Redesigning a minibinder against a bacterial ferritin/DPS protein

The target is a bacterial ferritin/DPS domain-containing protein.

Target sequence: MDQVDQRLVLVMSYYRDAELRGANLLFRLLSHLDDPESQTKLSLHLADETRHAWLWTKRIKDLGGDPVKVDDGYQRRIGLRAVPRSLIDILALTVVVEERALQRYQEHAQRPDVDPETRAVLHEVTKDEKWHIAWVRNKLEELARESGAEAEMRAALERYEEIDRLAYEELLAKERELFGGAAHA

Starting minibinder sequence: SLKRQVIDFIASLAKSMGIPFTQEDADRAEIFMDYFGGGDDAESLVDDLFVYLRETGMLEIVKKDPELRRRLLDFIASLRRDDEEERRRR

Computed backbone of the complex, before any changes:
Amino acid sequence: MDQVDQRLVLVMSYYRDAELRGANLLFRLLSHLDDPESQTKLSLHLADETRHAWLWTKRIKDLGGDPVKVDDGYQRRIGLRAVPRSLIDILALTVVVEERALQRYQEHAQRPDVDPETRAVLHEVTKDEKWHIAWVRNKLEELARESGAEAEMRAALERYEEIDRLAYEELLAKERELFGGAAHA
Amino acid sequence: SLKRQVIDFIASLAKSMGIPFTQEDADRAEIFMDYFGGGDDAESLVDDLFVYLRETGMLEIVKKDPELRRRLLDFIASLRRDDEEERRRR
């Protein structure tokens, strides 16, 4: 019990939570994107998100911990600054959030002290992320073009990219508090 | 559910303000709370409510209207009571 790396369990619990929130959003999008191509891509993307949440859960359990409830992660920091008001907004936020998640996983995988089992999970959860981002961005652009909302789309992306930078800076500051002053386990 | 109560309250405020609030608006509010929210307890949902009102411009209207302010405070108190009751039931 005393040997569980609580910092790592907490970080992975945030990863697990983000994957579950992503899965929930994709599930709800099934009722908003009726075309057959979107139904297929949403189904596969949703399956990936739930599988990723399981992989983080399993890694936490293998470390001897339990998932912890999270309510102050990256997505919450976004939510304190943004309420999506349209399908364009929702898709734009999804693109921005997913791009940040990919970057975060890649940066974690490159840390010299990451153990091989955690690195393997990071590789597994990121291997399809470019496909996920690409299809959502393509759908966003398609819907914006069809509705004459390209300016709205660009404005949403610019706004959400700024909100992302603010939220991520806060997250990094929090992580420095948790890890920068902590003794090695 | 407490989340449904929050969405219904938002719809009630919008009606009082003469602002349209459709089923699609309710769906989007629920997506916001699910994807970006802090949790399903009263305090988290109150935070989400204030963010929603601020980001939609409704909070400025509520601030300027004493009756709407009182309705907001009464709703928050009611939500907290319902949350406490739910926790006691397990």
């Amino acid at each position: 019990m005393d040997q569980v790396d609580q910092r790592l369990v907490l970080v992975m619990s945030y990863y697990r939570d983000a994957e579950l929130r992503g899965a929930n959003l994709l599930f709800r999008l099934l009722s908003h994107l009726d075309d057959p191509e979107s139904q297929t891509k949403l189904s596969l993307h949703l399956a990936d998100e739930t599988r990723h949440a399981w992989l983080w859960t399993k890694r936490i359990k293998d470390l001897g911990g339990d998932p912890v409830k999270v309510d102050d992660g990256y997505q919450r920091r976004i939510g304190l600054r943004a309420v999506p008001r349209s399908l364009i907004d929702i898709l734009a936020l999804t693109v921005v959030v997913e791009e940040r998640a990919l970057q975060r996983y890649q940066e974690h995988a490159q840390r010299p002290d990451v153990d091989p089992e955690t690195r393997a999970v990071l590789h597994e959860v990121t291997k399809d992320e470019k496909w996920h981002i690409a299809w959502v961005r393509n759908k966003l652009e398609e819907l914006a073009r069809e509705s004459g909302a390209e300016a709205e789309m660009r404005a949403a992306l610019e706004r959400y990219e700024e909100i992302d930078r603010l939220a991520y800076e806060e997250l990094l500051a929090k992580e420095r508090e948790l890890f920068g002053g902590a003794a090695h386990a | 559910s407490l989340k449904r109560q929050v969405i219904d309250f938002i719809a009630s405020l919008a009606k009082s303000m003469g602002i349209p609030f459709t089923q699609e608006d309710a769906d989007r509010a629920e997506i916001f709370m699910d994807y970006f929210g802090g949790g399903d307890d009263a305090e988290s949902l109150v935070d989400d409510l204030f963010v929603y009102l601020r980001e939609t411009g409704m909070l400025e209207i509520v601030k300027k209207d004493p009756e709407l302010r009182r309705r907001l405070l009464d709703f928050i108190a009611s939500l907290r009571r319902d949350d406490e009751e739910e926790r006691r039931r397990r």

Every structure and binding outcome here is computed rather than measured.

Problem: Are the binder replacements Phe32→Tyr and Glu55→Gln expected to increase affinity for the target?

Solution: Yes, an increase is expected, and both are kept. In the binder's second helix, Tyr32 stays against target Gly79 and Val83, loses Pro84 and adds a hydrogen bond to the Gly79 backbone. In the third helix, Gln55 still meets target Val83 but gives up a hydrogen bond to Arg85 and a salt bridge to Arg159. The new hydroxyl may help, but neither replacement can be credited alone.

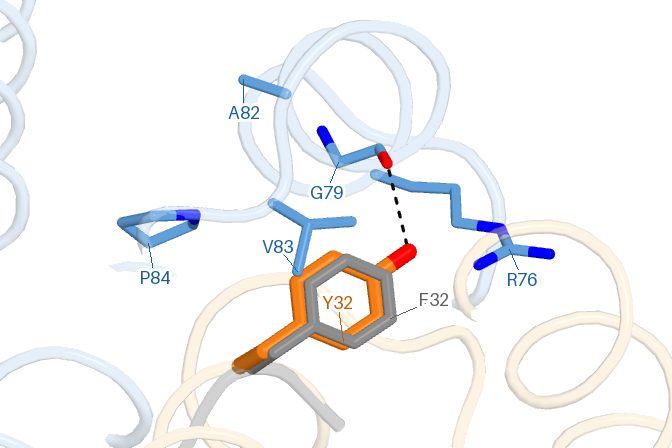
Phe32→Tyr near target Gly79, Val83 and Pro84, with the old side chain gray, the new one orange and target residues blue. The close-ups each come from a single predicted structure, whose polar contacts are dashed; the description keeps to bonds found in a majority of the models.

Problem: Do Asp27→Gln and Gly37→Trp help or harm predicted binding?

Solution: They harm it badly, and both are dropped. In the best design so far, binder Asp27 rests against target His32, and Gly37, in a loop, makes a backbone hydrogen bond to target Arg21. The variant cannot be placed reliably on the target, so no new contacts explain the loss. Tryptophan may be too bulky for this loop.

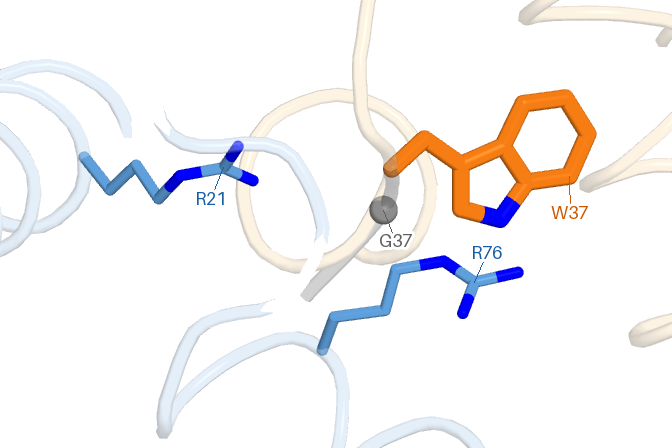
Gly37→Trp with target Arg21 and Arg76.

Problem: If the budget covers only variants predicted to bind better, does Arg28→Phe qualify?

Solution: It qualifies; predicted binding goes up, and Phe28 is carried forward. The binder's arginine, in the second helix, touches only target Ser86, whereas phenylalanine also reaches His32, Arg85, Leu87 and Ile90. An aromatic ring probably suits this partly hydrophobic patch better than a flexible, charged side chain.

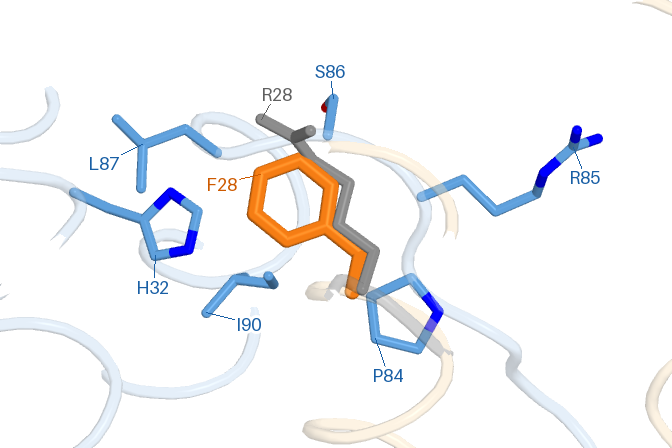
Arg28→Phe among target His32, Arg85, Ser86, Leu87 and Ile90.

Problem: How does Tyr32→Gly rate: helpful, harmful or neutral?

Solution: Neutral in the prediction, so Tyr32 stays. Glycine loses the hydrogen bond to target Gly79 and the packing against Gly79 and Val83, and only grazes Pro84. Binder Tyr35 gains a backbone hydrogen bond to target Gln75, which may compensate. Even a well-connected side chain can be dispensable.

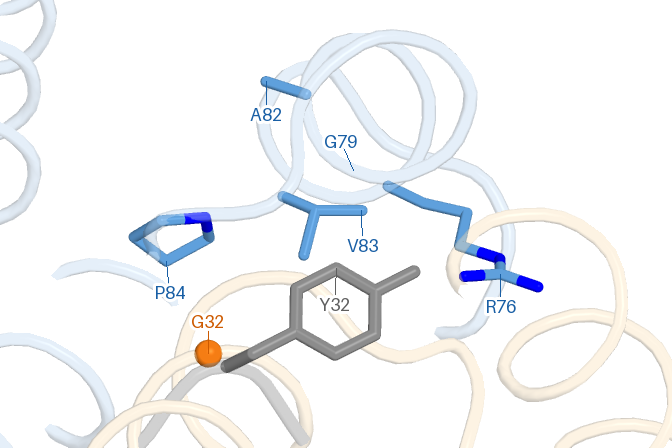
Tyr32→Gly beside target Gly79, Val83 and Pro84.

Problem: Should we expect higher affinity from Ile31→Met with Tyr52→Val?

Solution: No; a decrease is expected, and neither is kept. Met31, in the second helix, touches target Leu25, Arg28 and His32 but lacks isoleucine's contact with Ile90, while binder Phe28 loses target His32. Val52, in the third helix, no longer reaches target Val83. Either replacement could be responsible, since both disturb the packing.

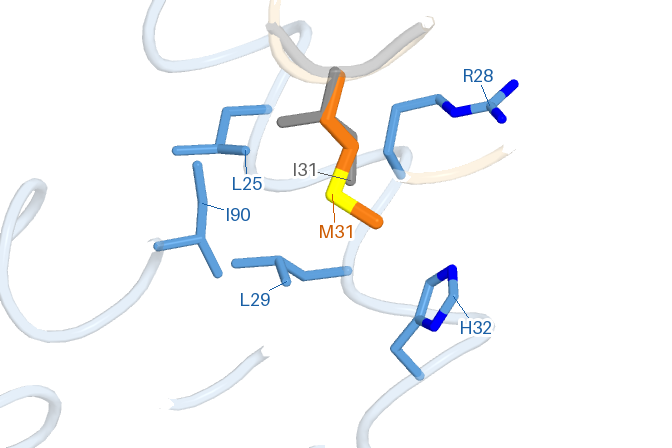
Ile31→Met with target Leu25, Arg28, His32 and Ile90.

Problem: Plainly put, do Phe28→Arg and Gly38→Pro help or harm?

Solution: They harm predicted binding greatly and are discarded. Arginine shrinks the ring's broad footprint to target Ser86 alone, undoing an earlier gain. Pro38 sits closer against target Asp71 and Arg76 than glycine does, but its rigid backbone may strain the binder's loop and add to the cost.

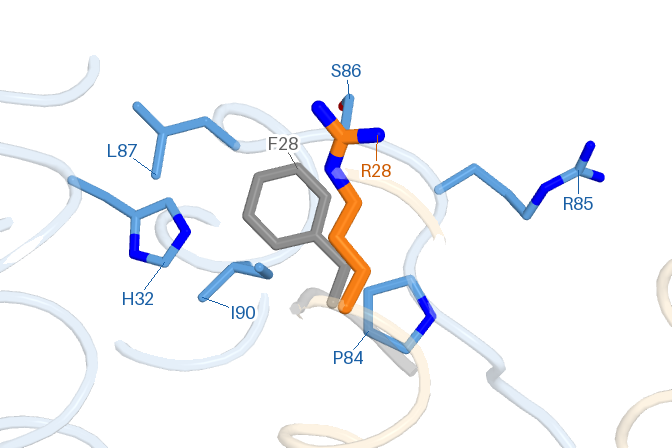
Phe28→Arg among target His32, Ser86, Leu87 and Ile90.

Problem: Do Asp34→Ser and Asp47→Glu earn a place on a budget reserved for improvements?

Solution: They do; predicted binding rises, and both join the best design so far. In the third helix, Asp47 only brushes target Arg76, but Glu47, one carbon longer, forms a salt bridge with it and lies against Leu80. Ser34, in the second helix, gives up a salt bridge to target Arg28. Glutamate's reach is a plausible explanation, though this step does not isolate it.

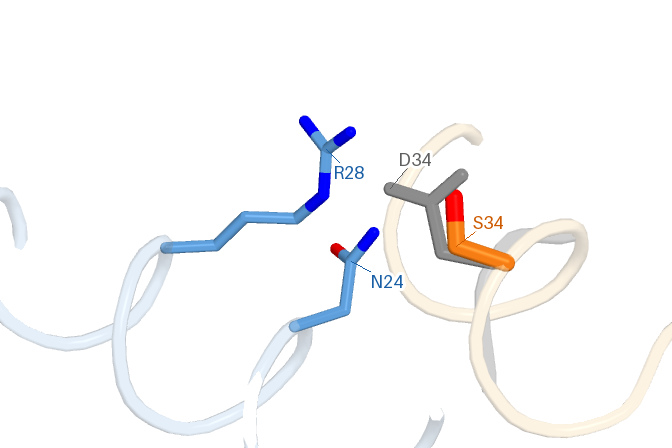
Asp34→Ser beside target Asn24 and Arg28.

Problem: Is Ser44→Phe helpful, harmful or neutral?

Solution: It is predicted to be neutral, so Ser44 remains. This third-helix serine only skims target Arg76, while phenylalanine leans on target Asp71. A nonpolar ring probably gains little from a charged partner.

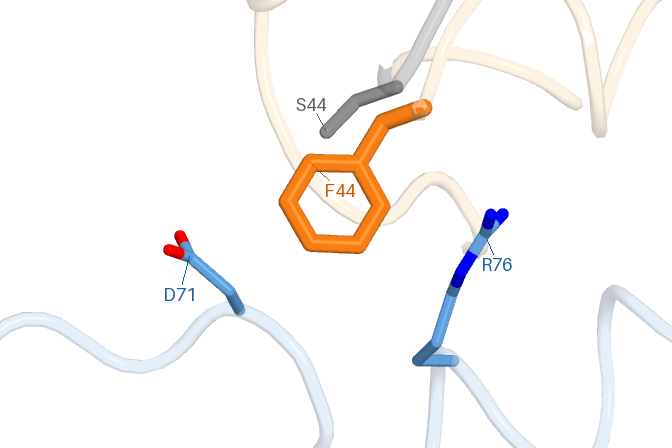
Ser44→Phe near target Asp71 and Arg76.

Problem: Are Ile31→Val and Asp48→Gly expected to raise affinity?

Solution: No; little change is expected, and neither is adopted. The shorter Val31 holds target Leu25 and Arg28 but loses Ile90. Gly48 removes a salt bridge from the third helix to target Arg76. New hydrogen bonds, from binder Gly38 to target Arg21 and binder Gln55 to target Val83, may offset these losses.

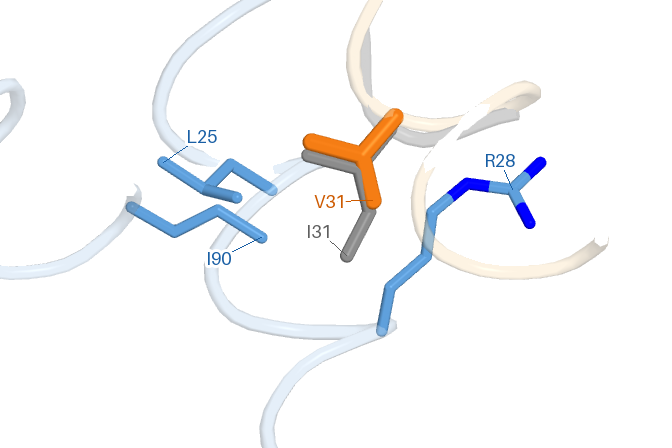
Ile31→Val with target Leu25, Arg28 and Ile90.

Problem: Do Asp27→Glu and Asp48→Arg help or harm modelled binding?

Solution: Neither, really, so both aspartates stay. Glu27 preserves the hydrogen bond and packing with target His32, as a similar acid might. Arg48 loses the salt bridge to target Arg76 and finds no stable partner. That bridge again looks optional, perhaps because binder Glu47 pairs with the same arginine.

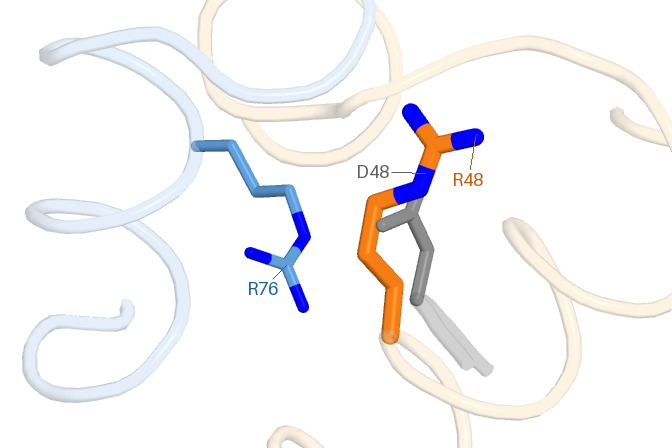
Asp48→Arg beside target Arg76.

Problem: With room only for stronger binders, do Gly37→Ser and Gly38→Leu qualify?

Solution: They don't; predicted binding goes down, and the glycines remain. Ser37 keeps the backbone hydrogen bond to target Arg21, and Leu38 settles against target Asp71 and Arg76. However, binder Ile31, Tyr35 and Glu47 lose touch with target Ile90, Gly22 and Leu80, respectively. The altered loop may shift the helices on either side.

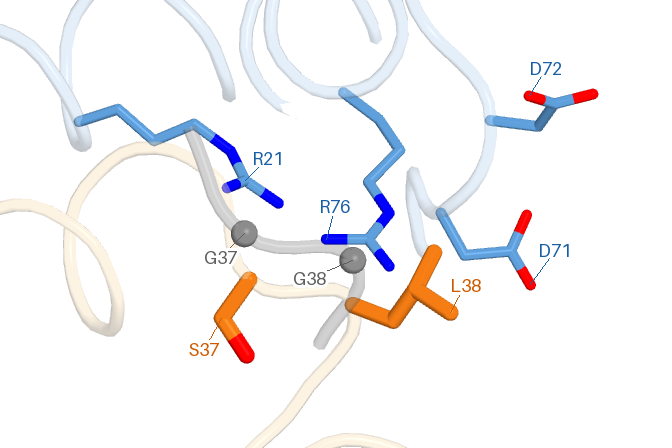
Gly37→Ser and Gly38→Leu near target Arg21, Asp71 and Arg76.

Problem: How do Gly37→Asn and Asp41→Arg rate?

Solution: Neutral for computed binding, and neither is carried forward. Asn37 retains the hydrogen bond to target Arg21, which uses the backbone and so needs no particular side chain. Binder position 41, also in the loop, has no lasting target contact with either charge.

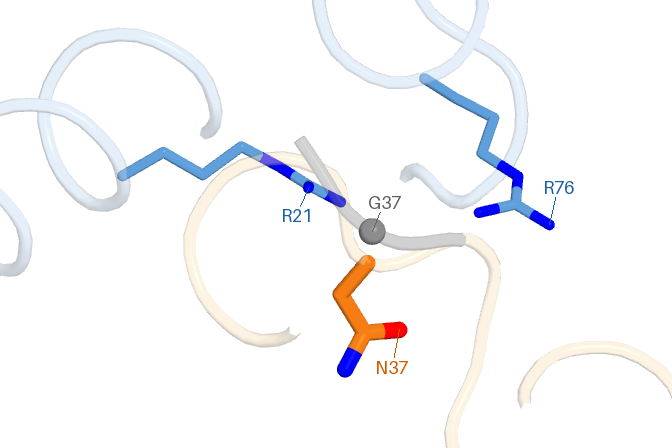
Gly37→Asn with target Arg21 and Arg76.

Problem: Is affinity expected to increase with Ser34→Asp and Gln55→Glu?

Solution: No; it is expected to hold about level, so Ser34 and Gln55 stay. Asp34 restores the salt bridge to target Arg28. Glu55 remains against target Val83 but loses a hydrogen bond to the Arg81 backbone, while binder Arg54 gains one to target Leu80. These returns to starting residues may each matter little, or they may cancel.

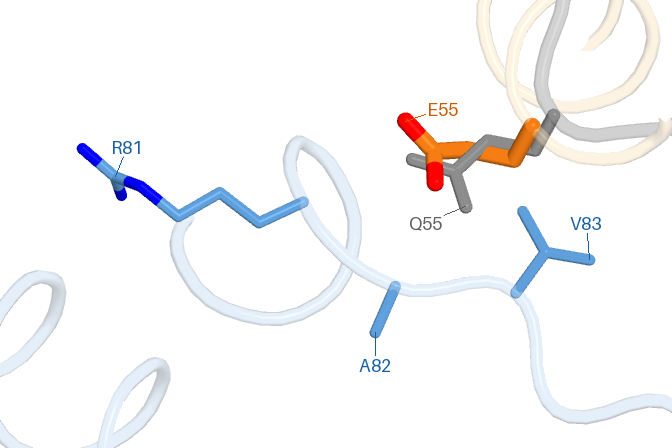
Gln55→Glu beside target Arg81, Ala82 and Val83.

Problem: Does Phe36→Ala help or harm predicted binding?

Solution: Neither, really, and Phe36 is retained. Alanine keeps the backbone hydrogen bond to target Arg76 but loses the ring's contacts with Gln75, Ile78, Gly79, Pro84 and Leu93. Its second-helix neighbours may cover for it, as Tyr32 now reaches target Pro84 and Tyr35 reaches target Leu93.

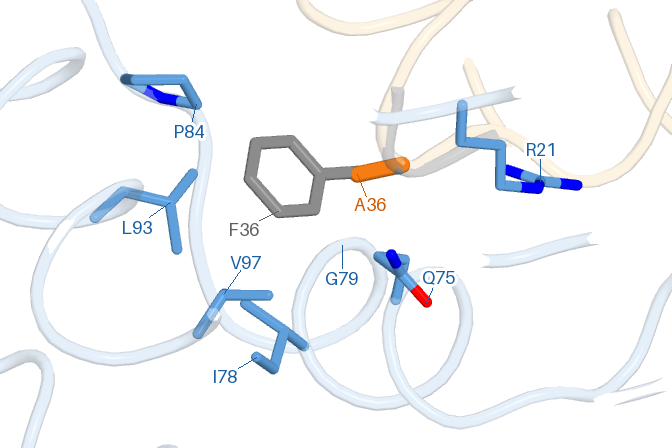
Phe36→Ala among target Gln75, Ile78, Gly79, Pro84 and Leu93.

Problem: If only improvements are worth making, do Ile31→Trp and Ser34→Asn qualify?

Solution: They don't; predicted binding falls sharply, and both are rejected. Trp31 gains target Pro84 and a hydrogen bond to Asn24 but loses Ile90, while Asn34, like serine, makes only glancing contact. Binder Asp27 and Phe28 both lose target His32, suggesting that the large ring displaces the helix, though this step cannot separate the replacements.

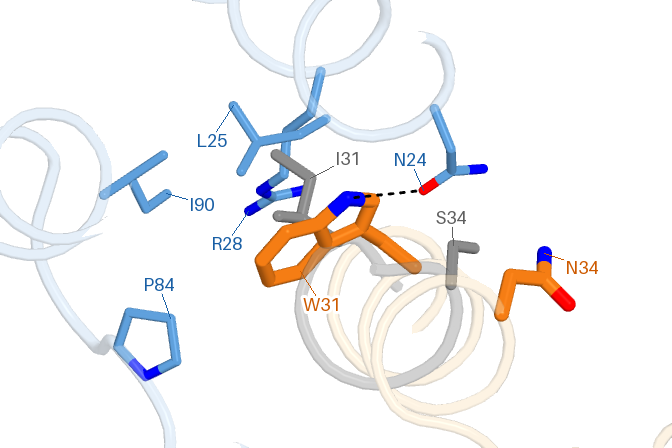
Ile31→Trp and Ser34→Asn with target Asn24, Leu25, Arg28, Pro84 and Ile90.

The best design overall carries Arg28→Phe, Phe32→Tyr, Asp34→Ser, Asp47→Glu and Glu55→Gln. Its interface is modelled with confidence, and it is predicted to bind far better than the starting design.

Final sequence: SLKRQVIDFIASLAKSMGIPFTQEDADFAEIYMSYFGGGDDAESLVEDLFVYLRQTGMLEIVKKDPELRRRLLDFIASLRRDDEEERRRR

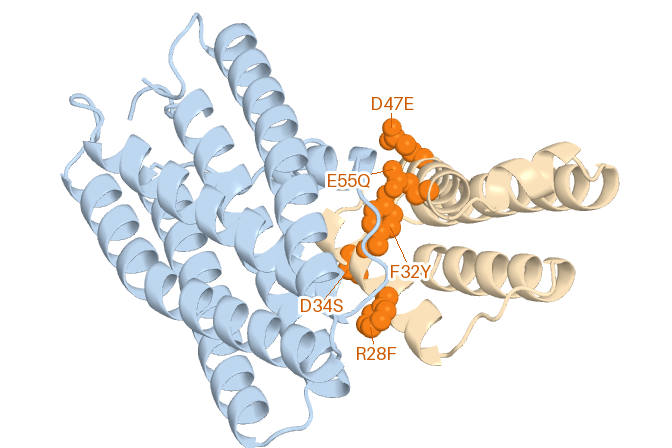
The final complex, with the target pale blue, the binder pale orange and the replaced side chains as orange spheres.

The predictions favor a binder that lays hydrophobic side chains along its second helix and meets the target's arginines with acids. The clearest preference is phenylalanine at binder position 28, against target His32, Leu87 and Ile90. A compact, branched side chain appears to suit position 31, and Glu47, part of a favorable pair of replacements, reaches target Arg76. Binder Glu30 pairs with target Arg28, while Tyr35 and Val51 cover target Leu25 and Leu80, though these positions are never varied.

The binder's rings at 32 and 36 fill out the interface, yet either can go singly at little predicted cost, and the acid at 48 also looks optional. The predictions disfavor arginine at 28 and, on the evidence of paired replacements only, methionine or tryptophan at 31, valine at 52, tryptophan at 37, and proline or leucine in place of Gly38.